# Substitutions in an antibody Fv against a Sphingomonadales XRE family transcriptional regulator

The target is an XRE family transcriptional regulator from Sphingomonadales.

Target sequence: MDICKHFGANVRRIRRAKDMSQEELAHRADIHRTYLSALERSGGRNPTIRVVDRLARALEVTPGQLLDYSHQGTSVR

Starting Fv, with each chain numbered sequentially: VH: EVQLQESGAELMKPGASVKISCKATGYTIIDYAMEWIKQRPGHSLEWIGEIILLLNKIYYNEKVKGKVTFTADASSNTAYMQLSSLTSEDSAVYYCARANEGIAYWGQGTTLTVSS VL: DIELTQSPATLSVTPGDSVSLSCRASQSVSFILHWYQQKSHESPRLLIKYTSQLASGIPSRFSGSGSGTDFTLSINSVETEDFGVYFCQQNESRPLTFGGGTKLDIK

Predicted starting complex, target first:
């Protein structure tokens, strides 16, 4: 499984769950919206660790949560 | 179509507790944050908080600290808000709502009346 | 908490008039400001998202503008179905906050 594709899918899923448009997330992470769109759509970008950290901070998750291959969201606490 | 159906109106005495339900249809509550919003007669809307099941996160407005508890049951696709130690200031309409770039989907509202 | 101050509190107009409703934030909310309409005994209805984008199904006579701390909802040629209360709401930071509302009445 391609890690960049998995990362992009996690960013999109978490962003949508938090009610953010791509424009809002790009603004909060201080990256270009077109770059974010490319990261999410196909995993066609290999982001730097610093970009991963900025997205994690903007989404209020850890970098590890953005890289996690495990299925999320069905456990109730 | 996305729908949020809340439990019916409640008449409660001071000091009691109440649990308001919000059943979602047309989507899975795990996938989107659920907002809870209060509206007293003659007042504006007040955000109570949100639950984000995907992330196992709950955020409460500090103004309701210790008064409110959010829970959810994924198998019934239903969210809940419990209010404790009720006072007359808790008399209001309570909405559950789903955010989707702004708060696009609202429950019909649950009227809570607290009177002695 | 970010306070949103709406003015005027009440605006009385005749159908066909054009109006502007103001929302001012106590600190910058960037573009992350939404507008809602609420009619008597109904849930709020999303009108404008992210300052200027029309929500699904909203007529083009509604428009939004502004940035930072000063925002405007405009209604071009008010129709009878537009009477009600209008709220702005910010989601730049928690807690989410709403303005006090502007009531649009028939003159």

All structures and binding effects here are computed predictions that only experiments could confirm.

## Light Phe31→His

Light Phe31, in CDR-L1, rests against target Glu23, Glu24 and His27. With histidine in its place, the candidate is predicted to bind worse than the starting design. Only the His27 contact survives, which suggests that the smaller, more polar ring covers this helix less well.

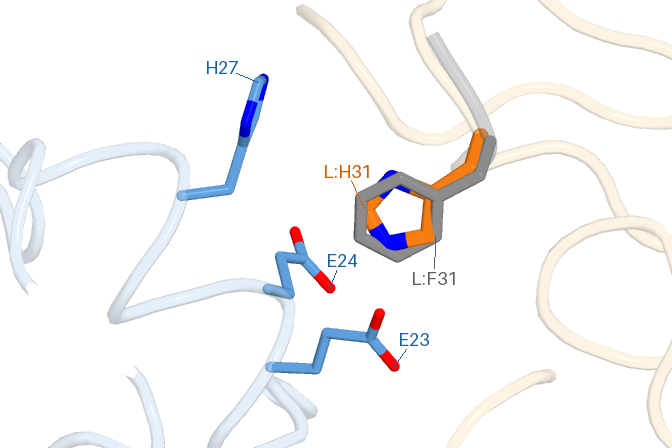
Light Phe31→His beside target Glu23, Glu24 and His27, with the old side chain gray, the new one orange and target residues blue. Here and below, any dashes link polar atoms that lie close in one sampled model; some don't hold up in repeat predictions, and the text doesn't count them.

## Light Tyr50→Trp

In CDR-L2, light Tyr50 lies against target Ser21 and Glu24, hydrogen bonding to Glu24 and the Ser21 backbone. Tryptophan is predicted to be very harmful. The candidate has no reliable bound arrangement, perhaps because the bulkier ring lacks tyrosine's hydroxyl and cannot reproduce its bonds.

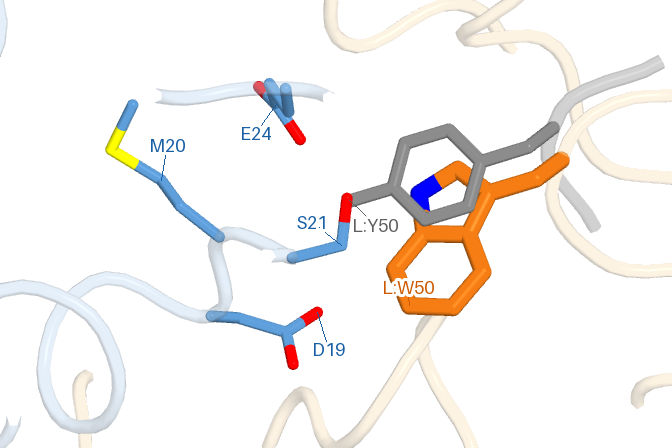
Light Tyr50→Trp with target Asp19, Met20, Ser21 and Glu24.

## Heavy Ala99→Arg

Heavy Ala99, in CDR-H3, sits against target Asp19. Arginine is predicted to be harmless but no improvement, so alanine stays. The arginine keeps that contact and hydrogen bonds to the target Lys18 backbone. Elsewhere, light Ser30 gains packing against target His27 while heavy Leu54 loses target Ile14, so gains and losses may cancel.

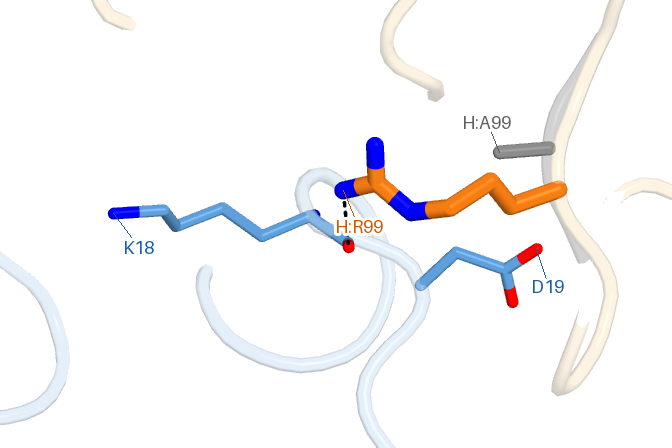
Heavy Ala99→Arg with target Lys18 and Asp19.

## Heavy Tyr32→Trp

Heavy Tyr32, in CDR-H1, only grazes target Arg16 and Ala17. Predicted binding is about the same with tryptophan, which is not kept. The larger ring does settle against Arg16, but the added contact apparently contributes little.

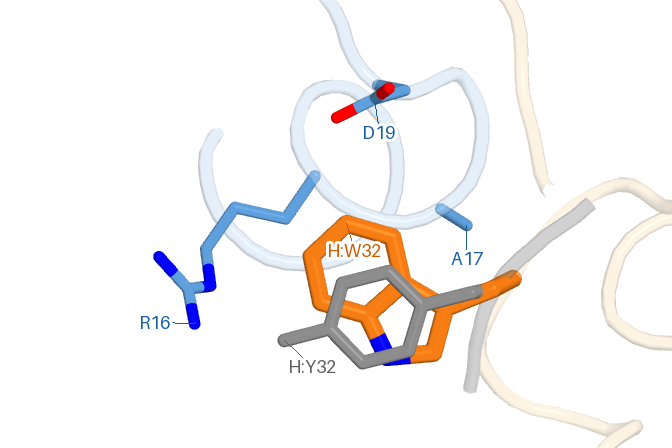
Heavy Tyr32→Trp with target Arg16, Ala17 and Asp19.

## Heavy Leu53→Phe

Heavy Leu53, in CDR-H2, makes no lasting contact with the target. The phenylalanine candidate is predicted to bind worse. The new ring also stays off the target, while heavy Ile52 gains packing against target Lys18 and light Ser30 against target His27. These contacts do not explain the loss.

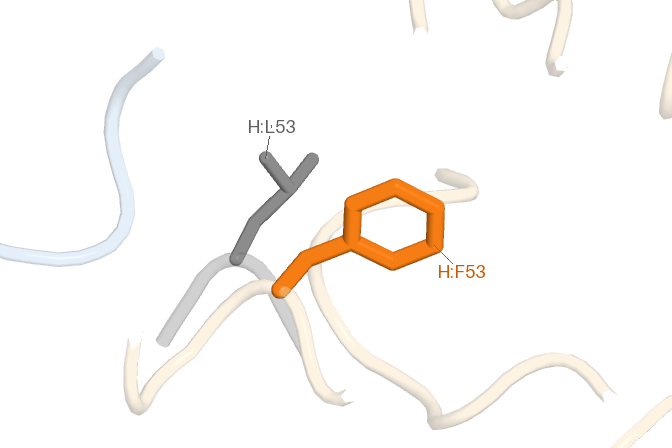
Heavy Leu53→Phe, with no target residue near enough to be drawn.

## Light Glu92→Asp

Light Glu92, in CDR-L3, hydrogen bonds through its backbone to target Arg28. Shortening it to aspartate is predicted to be neutral, and glutamate stays. The bond persists, probably because a main-chain interaction depends little on side-chain length.

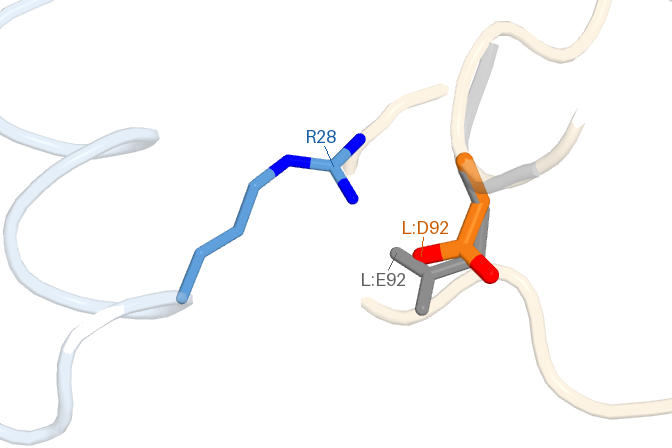
Light Glu92→Asp with target Arg28.

## Heavy Leu54→Arg

Heavy Leu54, in CDR-H2, nestles against Arg13, Ile14 and Ala17 on a target helix. With arginine, the candidate is predicted to bind far worse. The complex can no longer be placed with confidence. A likely reason is that this largely nonpolar patch cannot accommodate a positive charge, especially beside target Arg13.

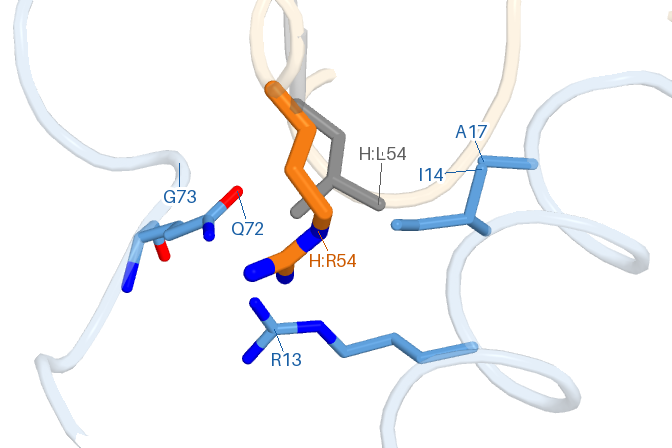
Heavy Leu54→Arg laid onto the earlier design's pose, with target Arg13, Ile14, Ala17, Gln72 and Gly73.

## Light Tyr50→Asn

This candidate puts asparagine in place of light Tyr50, which packs and hydrogen bonds at target Ser21 and Glu24. The substitution is predicted to be very harmful. Asparagine merely brushes Ser21. Although it can form hydrogen bonds, it seems too short to reach tyrosine's partners.

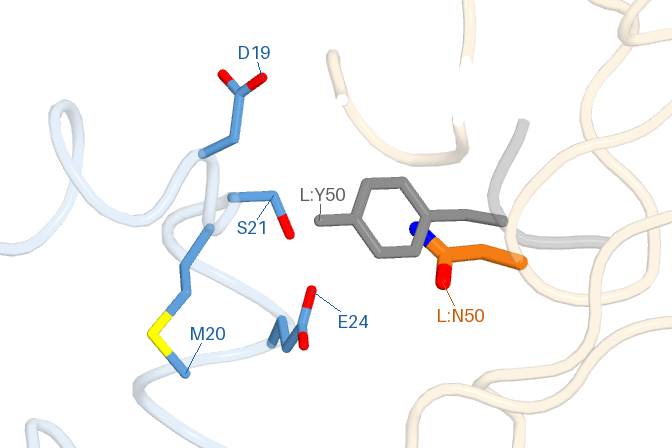
Light Tyr50→Asn with target Asp19, Met20, Ser21 and Glu24.

## Heavy Tyr59→Val

Heavy Tyr59, in CDR-H2, has only a glancing contact with target Glu60. Valine is predicted to make little difference, and the starting design remains the best design so far. Valine makes no consistent target contact. Nearby, heavy Lys57 trades its hydrogen bond to the target Glu60 backbone for a salt bridge with that residue, but also approaches the like charge of target Lys18. These shifts may offset one another.

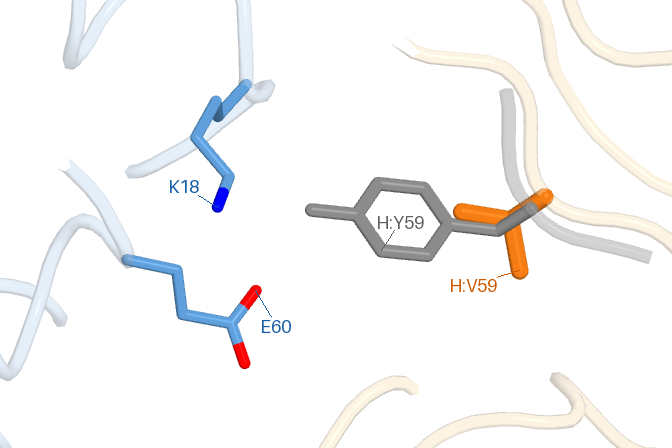
Heavy Tyr59→Val with target Lys18 and Glu60.

## Heavy Ala99→Gly

Glycine removes the methyl group of heavy Ala99, the residue lying against target Asp19. This is predicted to be helpful, and the candidate becomes the best design so far. Glycine hardly touches Asp19, so direct contact does not explain the gain. Its backbone freedom may help the neighboring heavy Asn100 and Glu101 present their main-chain hydrogen bonds to target Asp19.

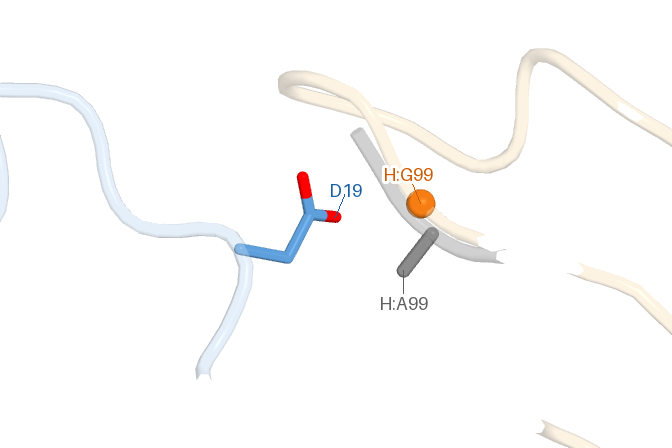
Heavy Ala99→Gly with target Asp19.

## Heavy Gly99→Gln

The newly adopted heavy Gly99, in faint contact with target Asp19, now becomes glutamine. The candidate is predicted to bind far worse, so glycine stays. No dependable binding geometry emerges. Lost flexibility may contribute, but bulk alone cannot be the cause, since arginine is about as acceptable here as alanine.

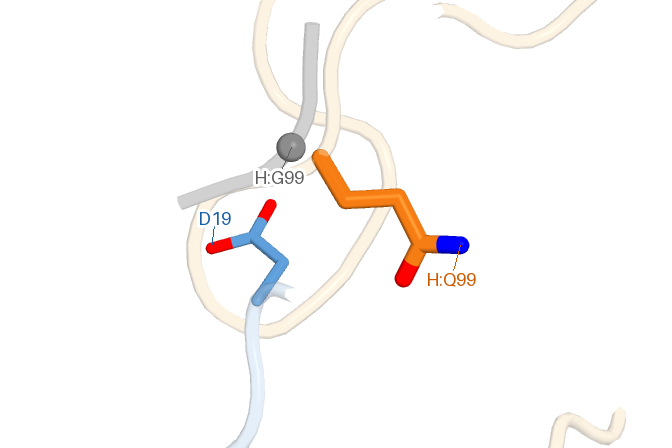
Heavy Gly99→Gln with target Asp19.

## Light Asn91→Lys

Light Asn91, in CDR-L3, makes a backbone hydrogen bond to target Arg28. With lysine, the candidate is predicted to bind better, and the substitution is carried forward alongside heavy Gly99.

Lysine keeps the backbone bond and adds a salt bridge to target Glu24. It also lies along target Asp19 and hydrogen bonds to the backbones of target Lys18 and Asp19. The gain probably comes from a long side chain delivering its positive tip to a site lined by a carboxylate and backbone carbonyls.

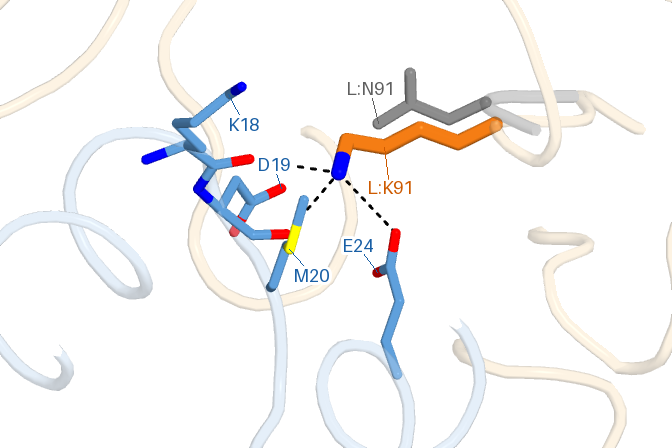
Light Asn91→Lys with target Lys18, Asp19, Met20 and Glu24.

## Light Ile32→Arg

Light Ile32, in CDR-L1, leans on target Glu24. Arginine is predicted to be harmful relative to the best design so far. It contacts target Glu24 and Arg28, forms a salt bridge with the former and hydrogen bonds to target His27, while light Lys91 gains a salt bridge to target Asp19. However, the new charge sits close to target Arg28, and that repulsion may outweigh the added bonds.

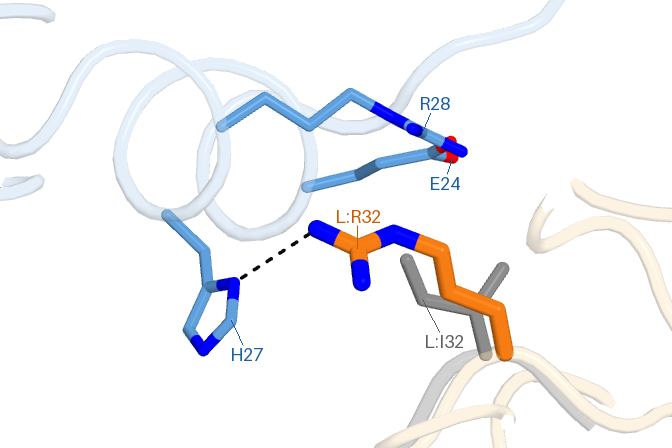
Light Ile32→Arg with target Glu24, His27 and Arg28.

## Heavy Asn100→Lys

Heavy Asn100, in CDR-H3, uses its backbone to hydrogen bond to target Asp19. Lysine leaves predicted binding essentially unchanged and is not adopted. The backbone bond remains and no salt bridge forms, suggesting that a charge gains little simply by being near an acidic residue.

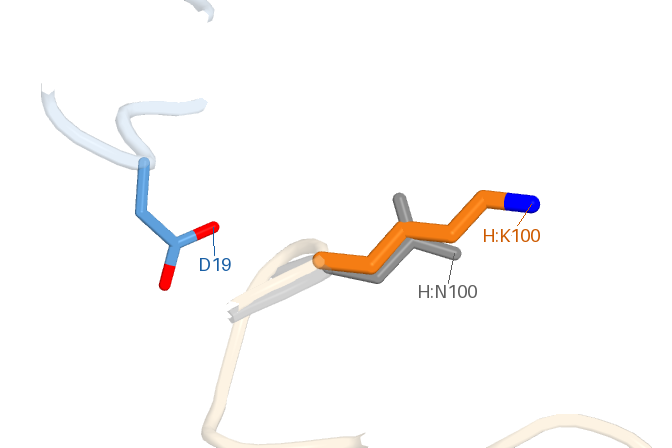
Heavy Asn100→Lys with target Asp19.

## Light Glu92→Asp beside light Lys91

Aspartate again replaces light Glu92, whose backbone bonds to target Arg28, now with heavy Gly99 and light Lys91 present. It is predicted to be harmless, with no gain, and is not kept. The same bond forms, so the length of this side chain seems unimportant even next to the lysine.

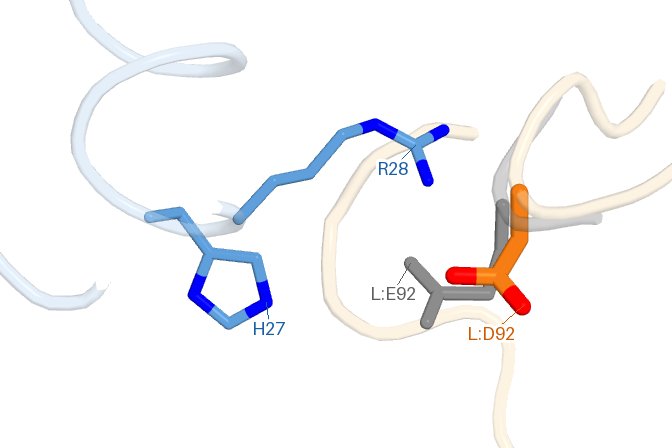
Light Glu92→Asp with target His27 and Arg28.

## Light Tyr50→Lys

Here lysine replaces light Tyr50, the ring that contacts and hydrogen bonds to target Ser21 and Glu24. The candidate is predicted to bind worse. Lysine still touches Ser21 and finds a salt bridge with target Glu23, but loses tyrosine's hydrogen bonds and its Glu24 packing. The new ion pair apparently cannot make up for them.

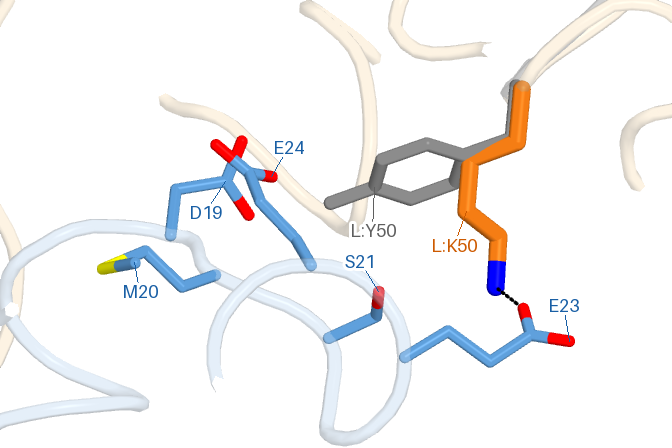
Light Tyr50→Lys with target Asp19, Met20, Ser21, Glu23 and Glu24.

## Heavy Leu55→Trp

Heavy Leu55, in CDR-H2, fits among target Ile14, Lys18 and Val61. Tryptophan is predicted to be very harmful. It touches the same residues, so the contacts alone do not account for the loss. The rigid ring may be too large for a site that suits leucine.

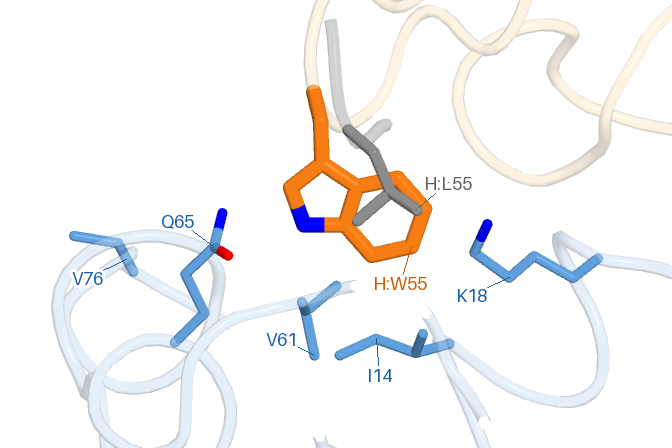
Heavy Leu55→Trp with target Ile14, Lys18, Val61, Gln65 and Val76.

## Heavy Ala99→Gly with light Asn91→Lys

The best design overall carries these two substitutions. It is predicted to bind far better than the starting design, and its interface is modelled with confidence.

Final Fv: VH: EVQLQESGAELMKPGASVKISCKATGYTIIDYAMEWIKQRPGHSLEWIGEIILLLNKIYYNEKVKGKVTFTADASSNTAYMQLSSLTSEDSAVYYCARGNEGIAYWGQGTTLTVSS VL: DIELTQSPATLSVTPGDSVSLSCRASQSVSFILHWYQQKSHESPRLLIKYTSQLASGIPSRFSGSGSGTDFTLSINSVETEDFGVYFCQQKESRPLTFGGGTKLDIK

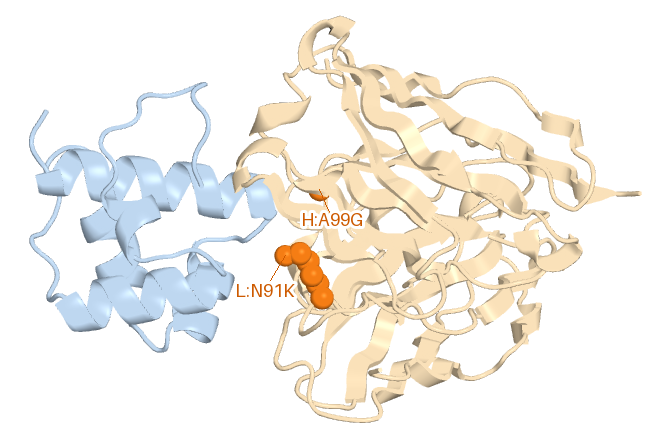
The whole final complex, with the target pale blue, the binder pale orange and the substitutions heavy Ala99→Gly and light Asn91→Lys as orange spheres.

## What this target wants from a binder

The predictions favor a binder that engages the target's Asp19 to Ser21 loop and the helices on either side. In the final model, the backbones of heavy Asn100, Glu101 and Gly102 hydrogen bond to target Asp19, and glycine is the best residue tried at heavy 99. Light 91 favors lysine, which reaches both target Glu24 and the nearby target backbone. Light 50 favors tyrosine, probably for its combination of ring and hydroxyl, over tryptophan, asparagine and lysine.

Around this polar center, the predictions favor hydrophobic packing. Leucines suit heavy 54 and 55 near target Ile14, while light Phe31 and Ile32 suit the helix bearing target Glu24. Heavy 53 also prefers leucine to phenylalanine, despite making no lasting contact.

Heavy 32, 59 and 100 and light 92 tolerate the substitutions tried, without predicted benefit. The predictions argue against arginine at heavy 54 or light 32, both near target arginines, as well as tryptophan at heavy 55, glutamine at heavy 99 and histidine at light 31. A new salt bridge appears worthwhile when it preserves existing contacts and keeps clear of like charges.